The target is a bacterial VanZ-like domain-containing protein. Its binding site is a largely helical surface, rich in aliphatic and aromatic side chains, with a few lysines toward one end.

Target sequence: MGKIKAVISSWVFWFVTIAYMRAVFYLSSRPATEMFVLPGNFDKALHFGVYAGLAFLIHISMKKSSIKKNVFFISVSLAVIYGVANELYQMRVPGRDASVADVLANCLGAFLGGYSAGFIHTKKSV

Starting binder, a 65-residue minibinder: SVIEIAFKFVEKFKSGELSDEDLIELQDEAFEEIKKDPDSPEGTYATMLYLFLYAFREYAKDLDD

A model of the two together, with the target as the first chain:
């Protein structure tokens, strides 16, 4: 009984994660003329936040799928790989370029997101 | 804005003061941002934040069970 319910719940988390990933690709595929103008440090903050969220989602999706080995490493690695793939794709989008600074922000975000997902426990767990 | 909603989440998450009511409020704020212009980059960021908050809430509920 509990295993069947847990499997169904894990699919919902992966579905949400995939939907999140498709939104990331949508942003990467938009021409520069469609993107709103932000100060440079806000642009890096968005890259950081987006990939922190992705690593966080992969982490909890893995936990819900009863994957318990190397959850931090795998969640961060997948988010980083996806970030690199999106940056490389951006090179082909009009007015868009790949940026090492963006890749670094994505990596740092993924690291923090994957790490902080281990602290989702409610504050009343003490 | 989407950025402000994200900062509110991070601030409450770090302080340990994040309640289900807080998460519902943040989701509602994100949904209002989506409705403004759902196809824009800001609307897309808001959609992503909404998806994140949804997954966060469901996972937190599972931990409490």

All structures and outcomes here are computed, and none has been tested by experiment.

The binder engages mainly through its third helix, which runs from P41, beside target M35 and F36, to D62, which forms a salt bridge with target K64. Each variant is compared with the baseline, the best design so far. Substitutions always refer to the binder.

The variant with Y45->F and F52->T shows reduced predicted binding. Both positions lie in the third helix. F45 keeps the tyrosine's contacts with target L27, L46 and V50, but where F52 reaches target G53, F56 and L57, the small threonine reaches only F56. Although binder Y54 picks up target V12, the lost packing at 52 is the likelier cause.

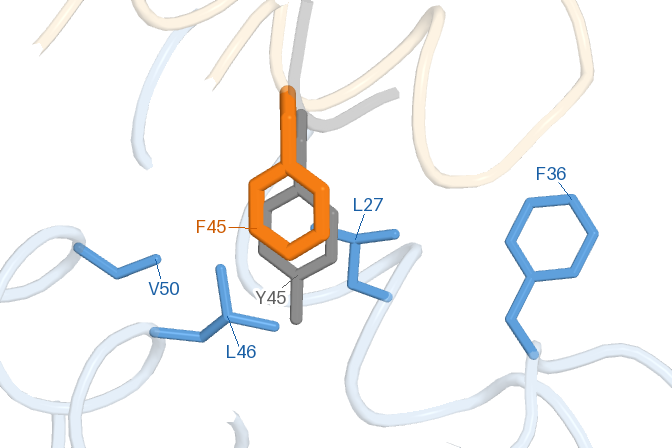
Y45->F beside target L27, F36, L46 and V50, with the old side chain gray, the new one orange and target residues blue. Here and below, any dashes link polar atoms that lie close in one sampled model; the text goes by what most predictions agree on, which may be fewer bonds.

Combining E17->Y, E42->H, F52->G and Y59->K probably impairs binding severely. No reliable pose emerges, so only the old contacts can guide us. Loop residue E17 has no steady partner and E42 grazes target F36, whereas F52 and Y59 both pack extensively. Glycine removes one ring altogether, and lysine plausibly puts positive charge near target K63 and K64.

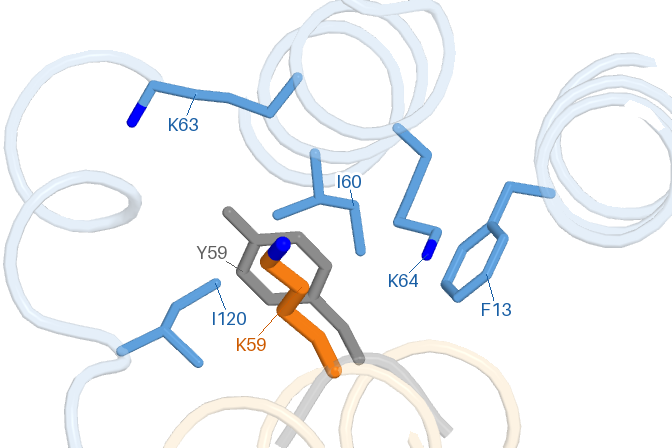
Y59->K laid onto the baseline pose, with target F13, I60, K63, K64 and I120.

Introduced together, I3->F, L49->G, E58->Q and A60->M are a predicted improvement. In the first helix, F3 meets target F42 and L46 as isoleucine does, but offers a broader face. G49 makes no steady contact, and Q58 stays against target F13. M60 reaches target I120, which alanine does not, and binder Y59 gains a hydrogen bond to target H121. In exchange, binder Y59 and L63 leave target I120, and binder F13 leaves target F119. No single substitution can take the credit, and all four enter the baseline.

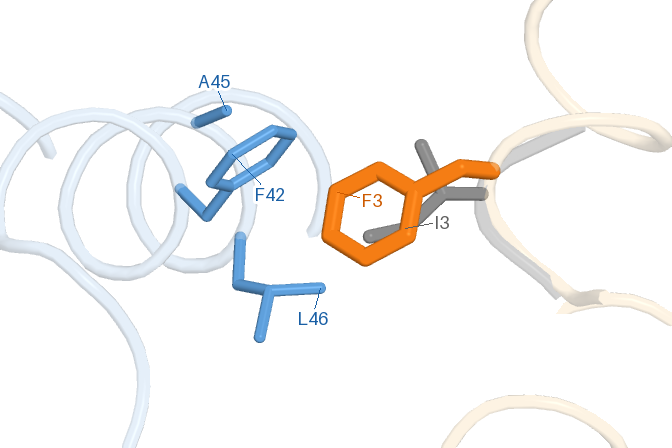
I3->F with target F42, A45 and L46.

G16->S, M48->K, F52->W and L63->F probably make a worse binder. S16, in a loop, stays off the target, while W52 adds target Y20 and F63 adds target K124. In the middle of the third helix, K48 retains target Y20, A23 and V24 but loses V50. A charge in this nonpolar patch may cost more than the larger rings gain.

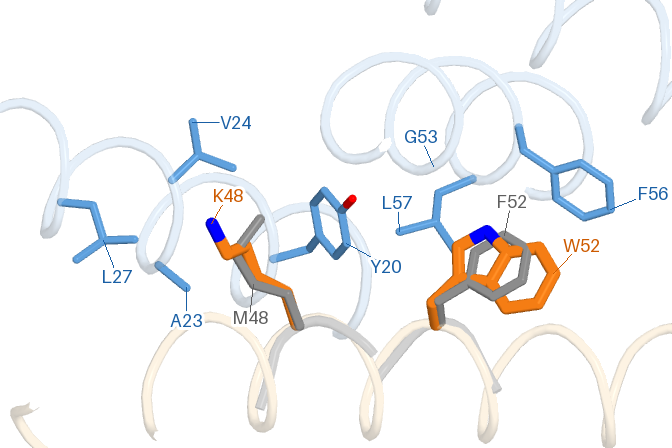
M48->K and F52->W with target Y20, A23, V24, L27, G53, F56 and L57.

The sequence containing F13->L and M48->I is predicted to bind about as tightly as the baseline, which stays in place. Position 13, in the first helix, loses its contact with target I120, and I48 loses target V50 while keeping Y20, A23 and V24. Both contacts appear dispensable. Isoleucine covers the same residues as the preceding lysine, hinting that side-chain chemistry matters here.

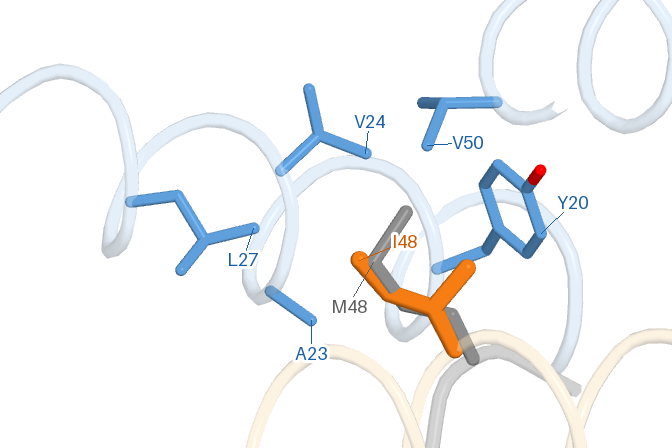
M48->I with target Y20, A23, V24, L27 and V50.

Applied together, E42->F, F52->H, F56->K and Q58->S are predicted to be highly detrimental. The model cannot settle on a bound arrangement. In the baseline, E42 skims target F36 and Q58 touches target F13, while binder F52 and F56 jointly cover target G53, F56, L57 and I120. Making both rings polar or charged probably undermines this hydrophobic core.

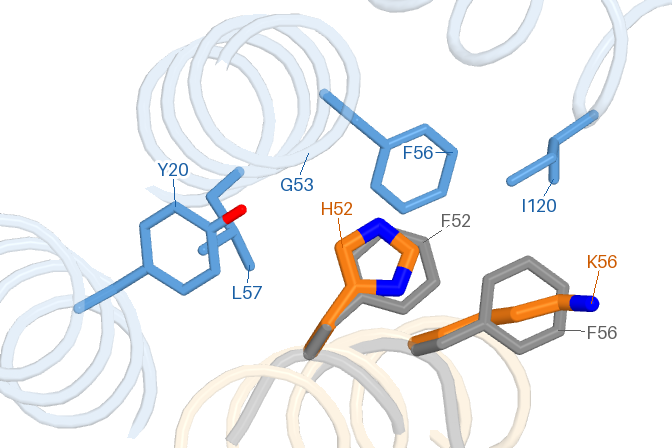
F52->H and F56->K with target Y20, G53, F56, L57 and I120.

The variant with D39->F, M48->L, Y54->F and D64->N shows essentially unchanged predicted binding and is not adopted. Loop residue 39 keeps its backbone hydrogen bond to target Y26 and now packs against that residue too. L48 preserves methionine's contacts, F54 adds target V12 to V16, and N64 brushes target K124. The added contacts bring no evident net benefit.

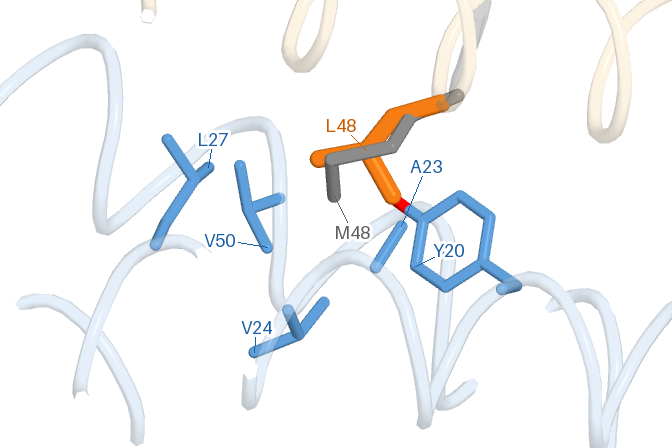
M48->L with target Y20, A23, V24, L27 and V50.

E42->I, M48->K, L51->V and A55->G probably cause a large impairment. K48 and V51 keep their predecessors' partners, including target Y20, but I42 loses its faint touch on target F36, and G55 only grazes target F13 and its neighbours. Smaller gains and losses occur elsewhere. A buried charge, a shorter side chain and a helix-weakening glycine could all contribute.

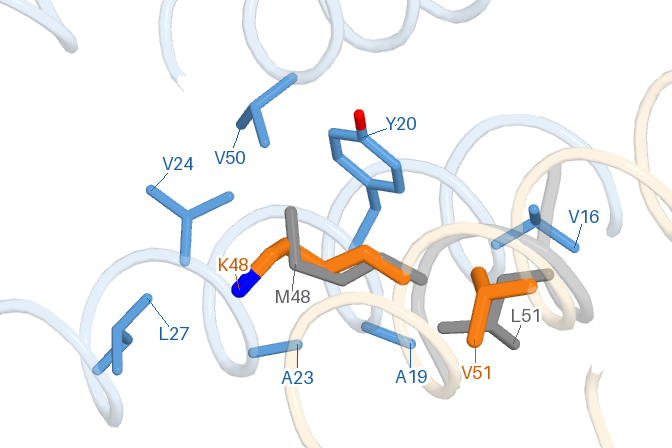
M48->K and L51->V with target V16, A19, Y20, A23, V24, L27 and V50.

The pair F3->V and Y59->F is a predicted setback. Valine retains target F42 but falls short of L46. F59 still packs on target F13, I60 and K64, but loses K63 and, lacking a hydroxyl, rests against H121 without the hydrogen bond. Either loss could explain the result.

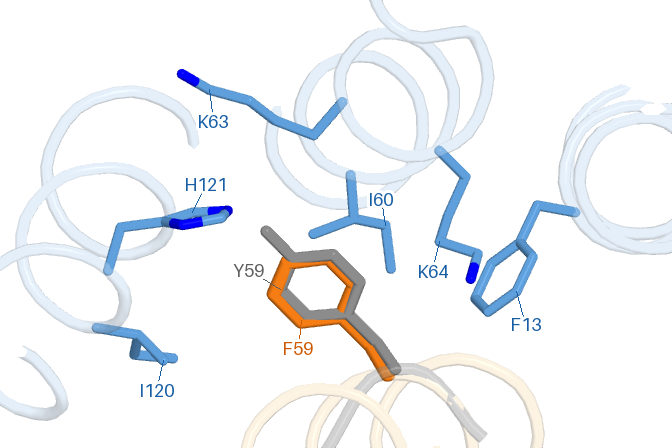
Y59->F with target F13, I60, K63, K64, I120 and H121.

With P41->V and M48->Y, the design is probably a worse binder. At the start of the third helix, V41 adds target L27 to M35 and F36. Y48 keeps methionine's partners and hydrogen-bonds to the backbone of target A23, while binder T44 loses target Y26. The bulky ring may displace its neighbours, or the helix may start better with proline.

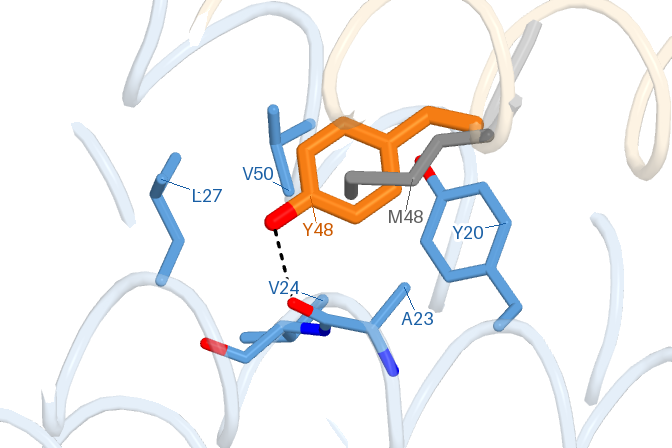
M48->Y with target Y20, A23, V24, L27 and V50.

The sequence containing V2->P and D65->N is predicted to bind more tightly. Neither position, one at each end of the binder, steadily touches the target before or after. Binder L63 regains target I120, but the contacts do not explain how these substitutions help. Both are carried into the baseline.

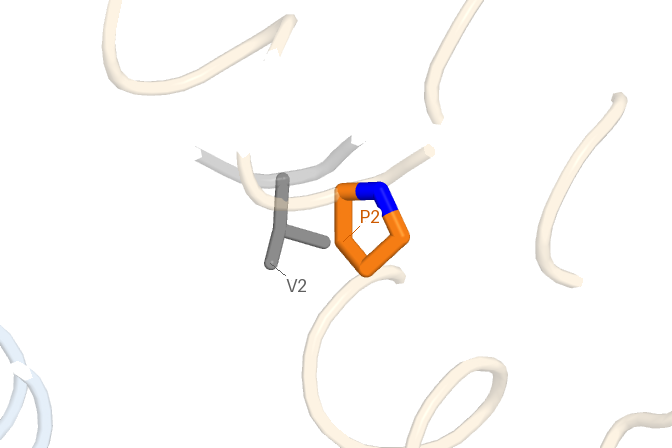
V2->P, with no target residue close enough to be drawn.

As a set, F3->Y, E42->Q, M48->Q and F52->E are predicted to be strongly detrimental. No trustworthy complex is obtained. In the current baseline, F3 and E42 both touch target F36, and M48 also reaches target L27. Glutamine at 48 and glutamate at 52 would face a nonpolar surface that offers little to replace the water they must shed.

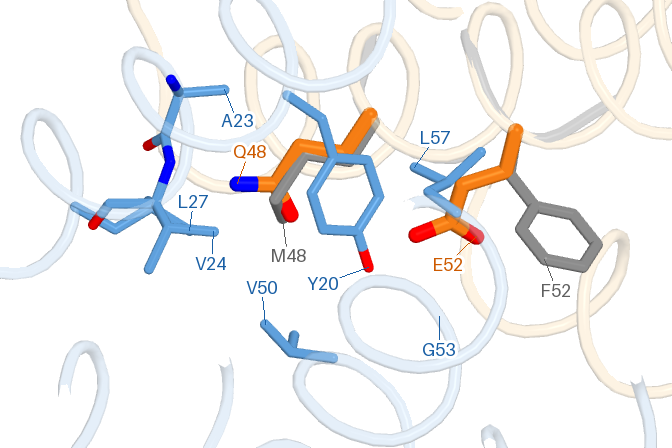
M48->Q and F52->E laid onto the baseline pose, with target Y20, A23, V24, L27, V50, G53 and L57.

The F3->W and Y45->K variant shows weaker predicted binding. Tryptophan trades target F36 and F42 for A45, keeping L46. Y45 spans target L27, F36, L46 and V50, but lysine retains only L46. Both substitutions thus give up aromatic packing against target F36, a plausible source of the decline.

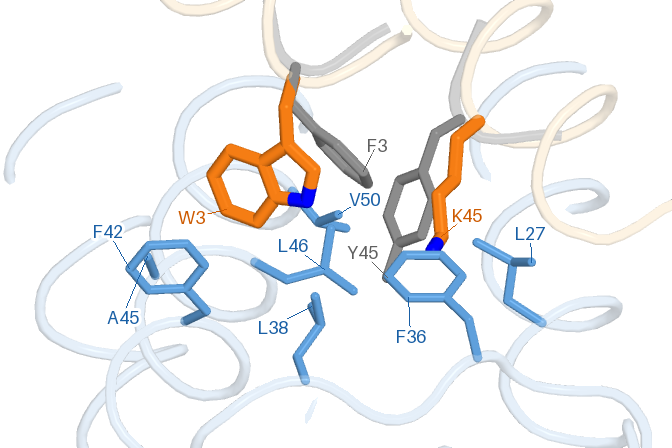
F3->W and Y45->K with target L27, F36, L38, F42, A45, L46 and V50.

M48->L with Y54->F is probably a wash, and the baseline stands. Leucine keeps target Y20, A23, V24 and V50 but misses L27. F54 again adds target V12, while binder L63 slips off target I120. These conservative exchanges seem to preserve the hydrophobic fit without improving it.

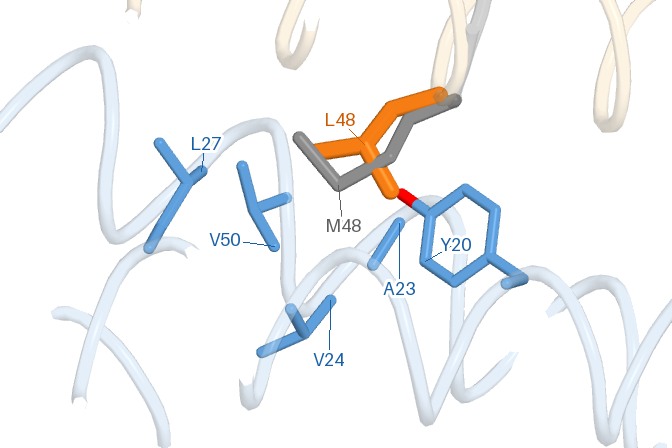
M48->L with target Y20, A23, V24, L27 and V50.

Together, D39->Y, Y45->I, M48->Y and A55->V are a major predicted setback. Y39 adds packing on target Y26, and V55 extends from target F13 to V16, L57 and I60, but I45 loses target L27 and V50. Y48 again bonds to the backbone of target A23, and again binder T44 leaves target Y26. The larger residues at 48 and 55 may crowd the interface while 45 is left underfilled.

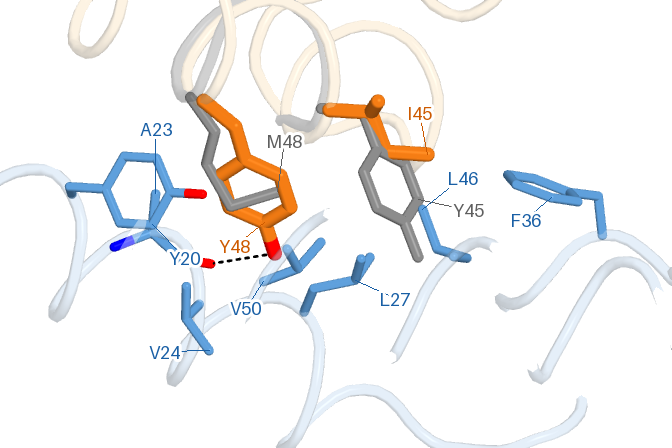
M48->Y and Y45->I with target Y20, A23, V24, L27, F36, L46 and V50.

F3->L, D39->I, L51->V and D62->S probably yield a weaker binder. L3 keeps target F42 but loses F36 and L46, and V51 loses target A19. I39 preserves the backbone bond to target Y26, while S62 gives up the salt bridge to target K64. Binder A55 gains target V16, which apparently cannot offset these losses.

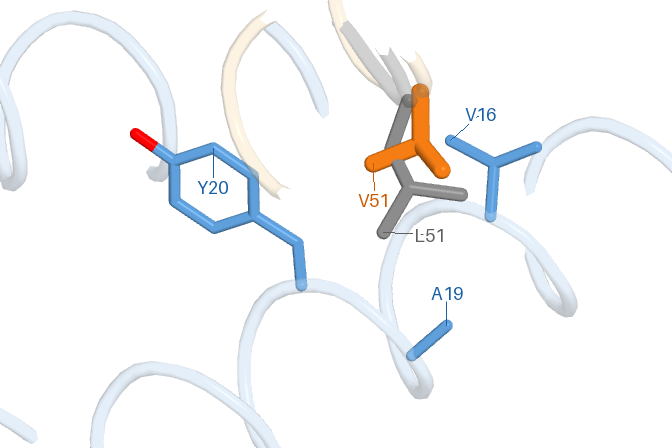
L51->V with target V16, A19 and Y20.

The best design overall carries V2->P, I3->F, L49->G, E58->Q, A60->M and D65->N. It is predicted to bind far better than the starting design, with a confidently modelled interface.

Final sequence: SPFEIAFKFVEKFKSGELSDEDLIELQDEAFEEIKKDPDSPEGTYATMGYLFLYAFRQYMKDLDN

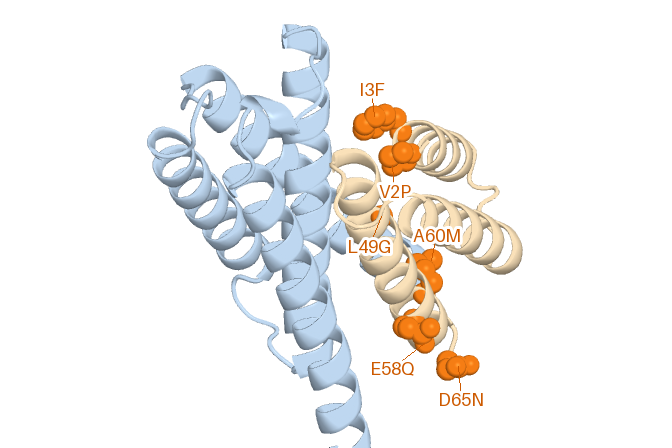
The final complex, with the target pale blue, the binder pale orange and side chains that differ from the start as orange spheres.

For this target, the predictions favor a long hydrophobic helical face, though every variant changes several residues, so individual preferences remain inferences. Binder position 52 suits phenylalanine against target G53, F56 and L57, and every replacement there accompanies a predicted decline. Position 45 suits an aromatic ring, 51 leucine and 55 alanine. Position 48 accepts methionine, leucine or isoleucine against target Y20, A23 and V24. Phenylalanine at 3 covers target F36, F42 and L46, while F56 and M60 cover target I120. Polar interactions belong toward the ends: the backbone of 39 with target Y26, the Y59 hydroxyl with target H121, and D62 and D64 with target K64 and K124. The predictions disfavor charged or polar groups on the central face, shortened anchors and tyrosine at 48, and they do not reward extra contacts for their own sake.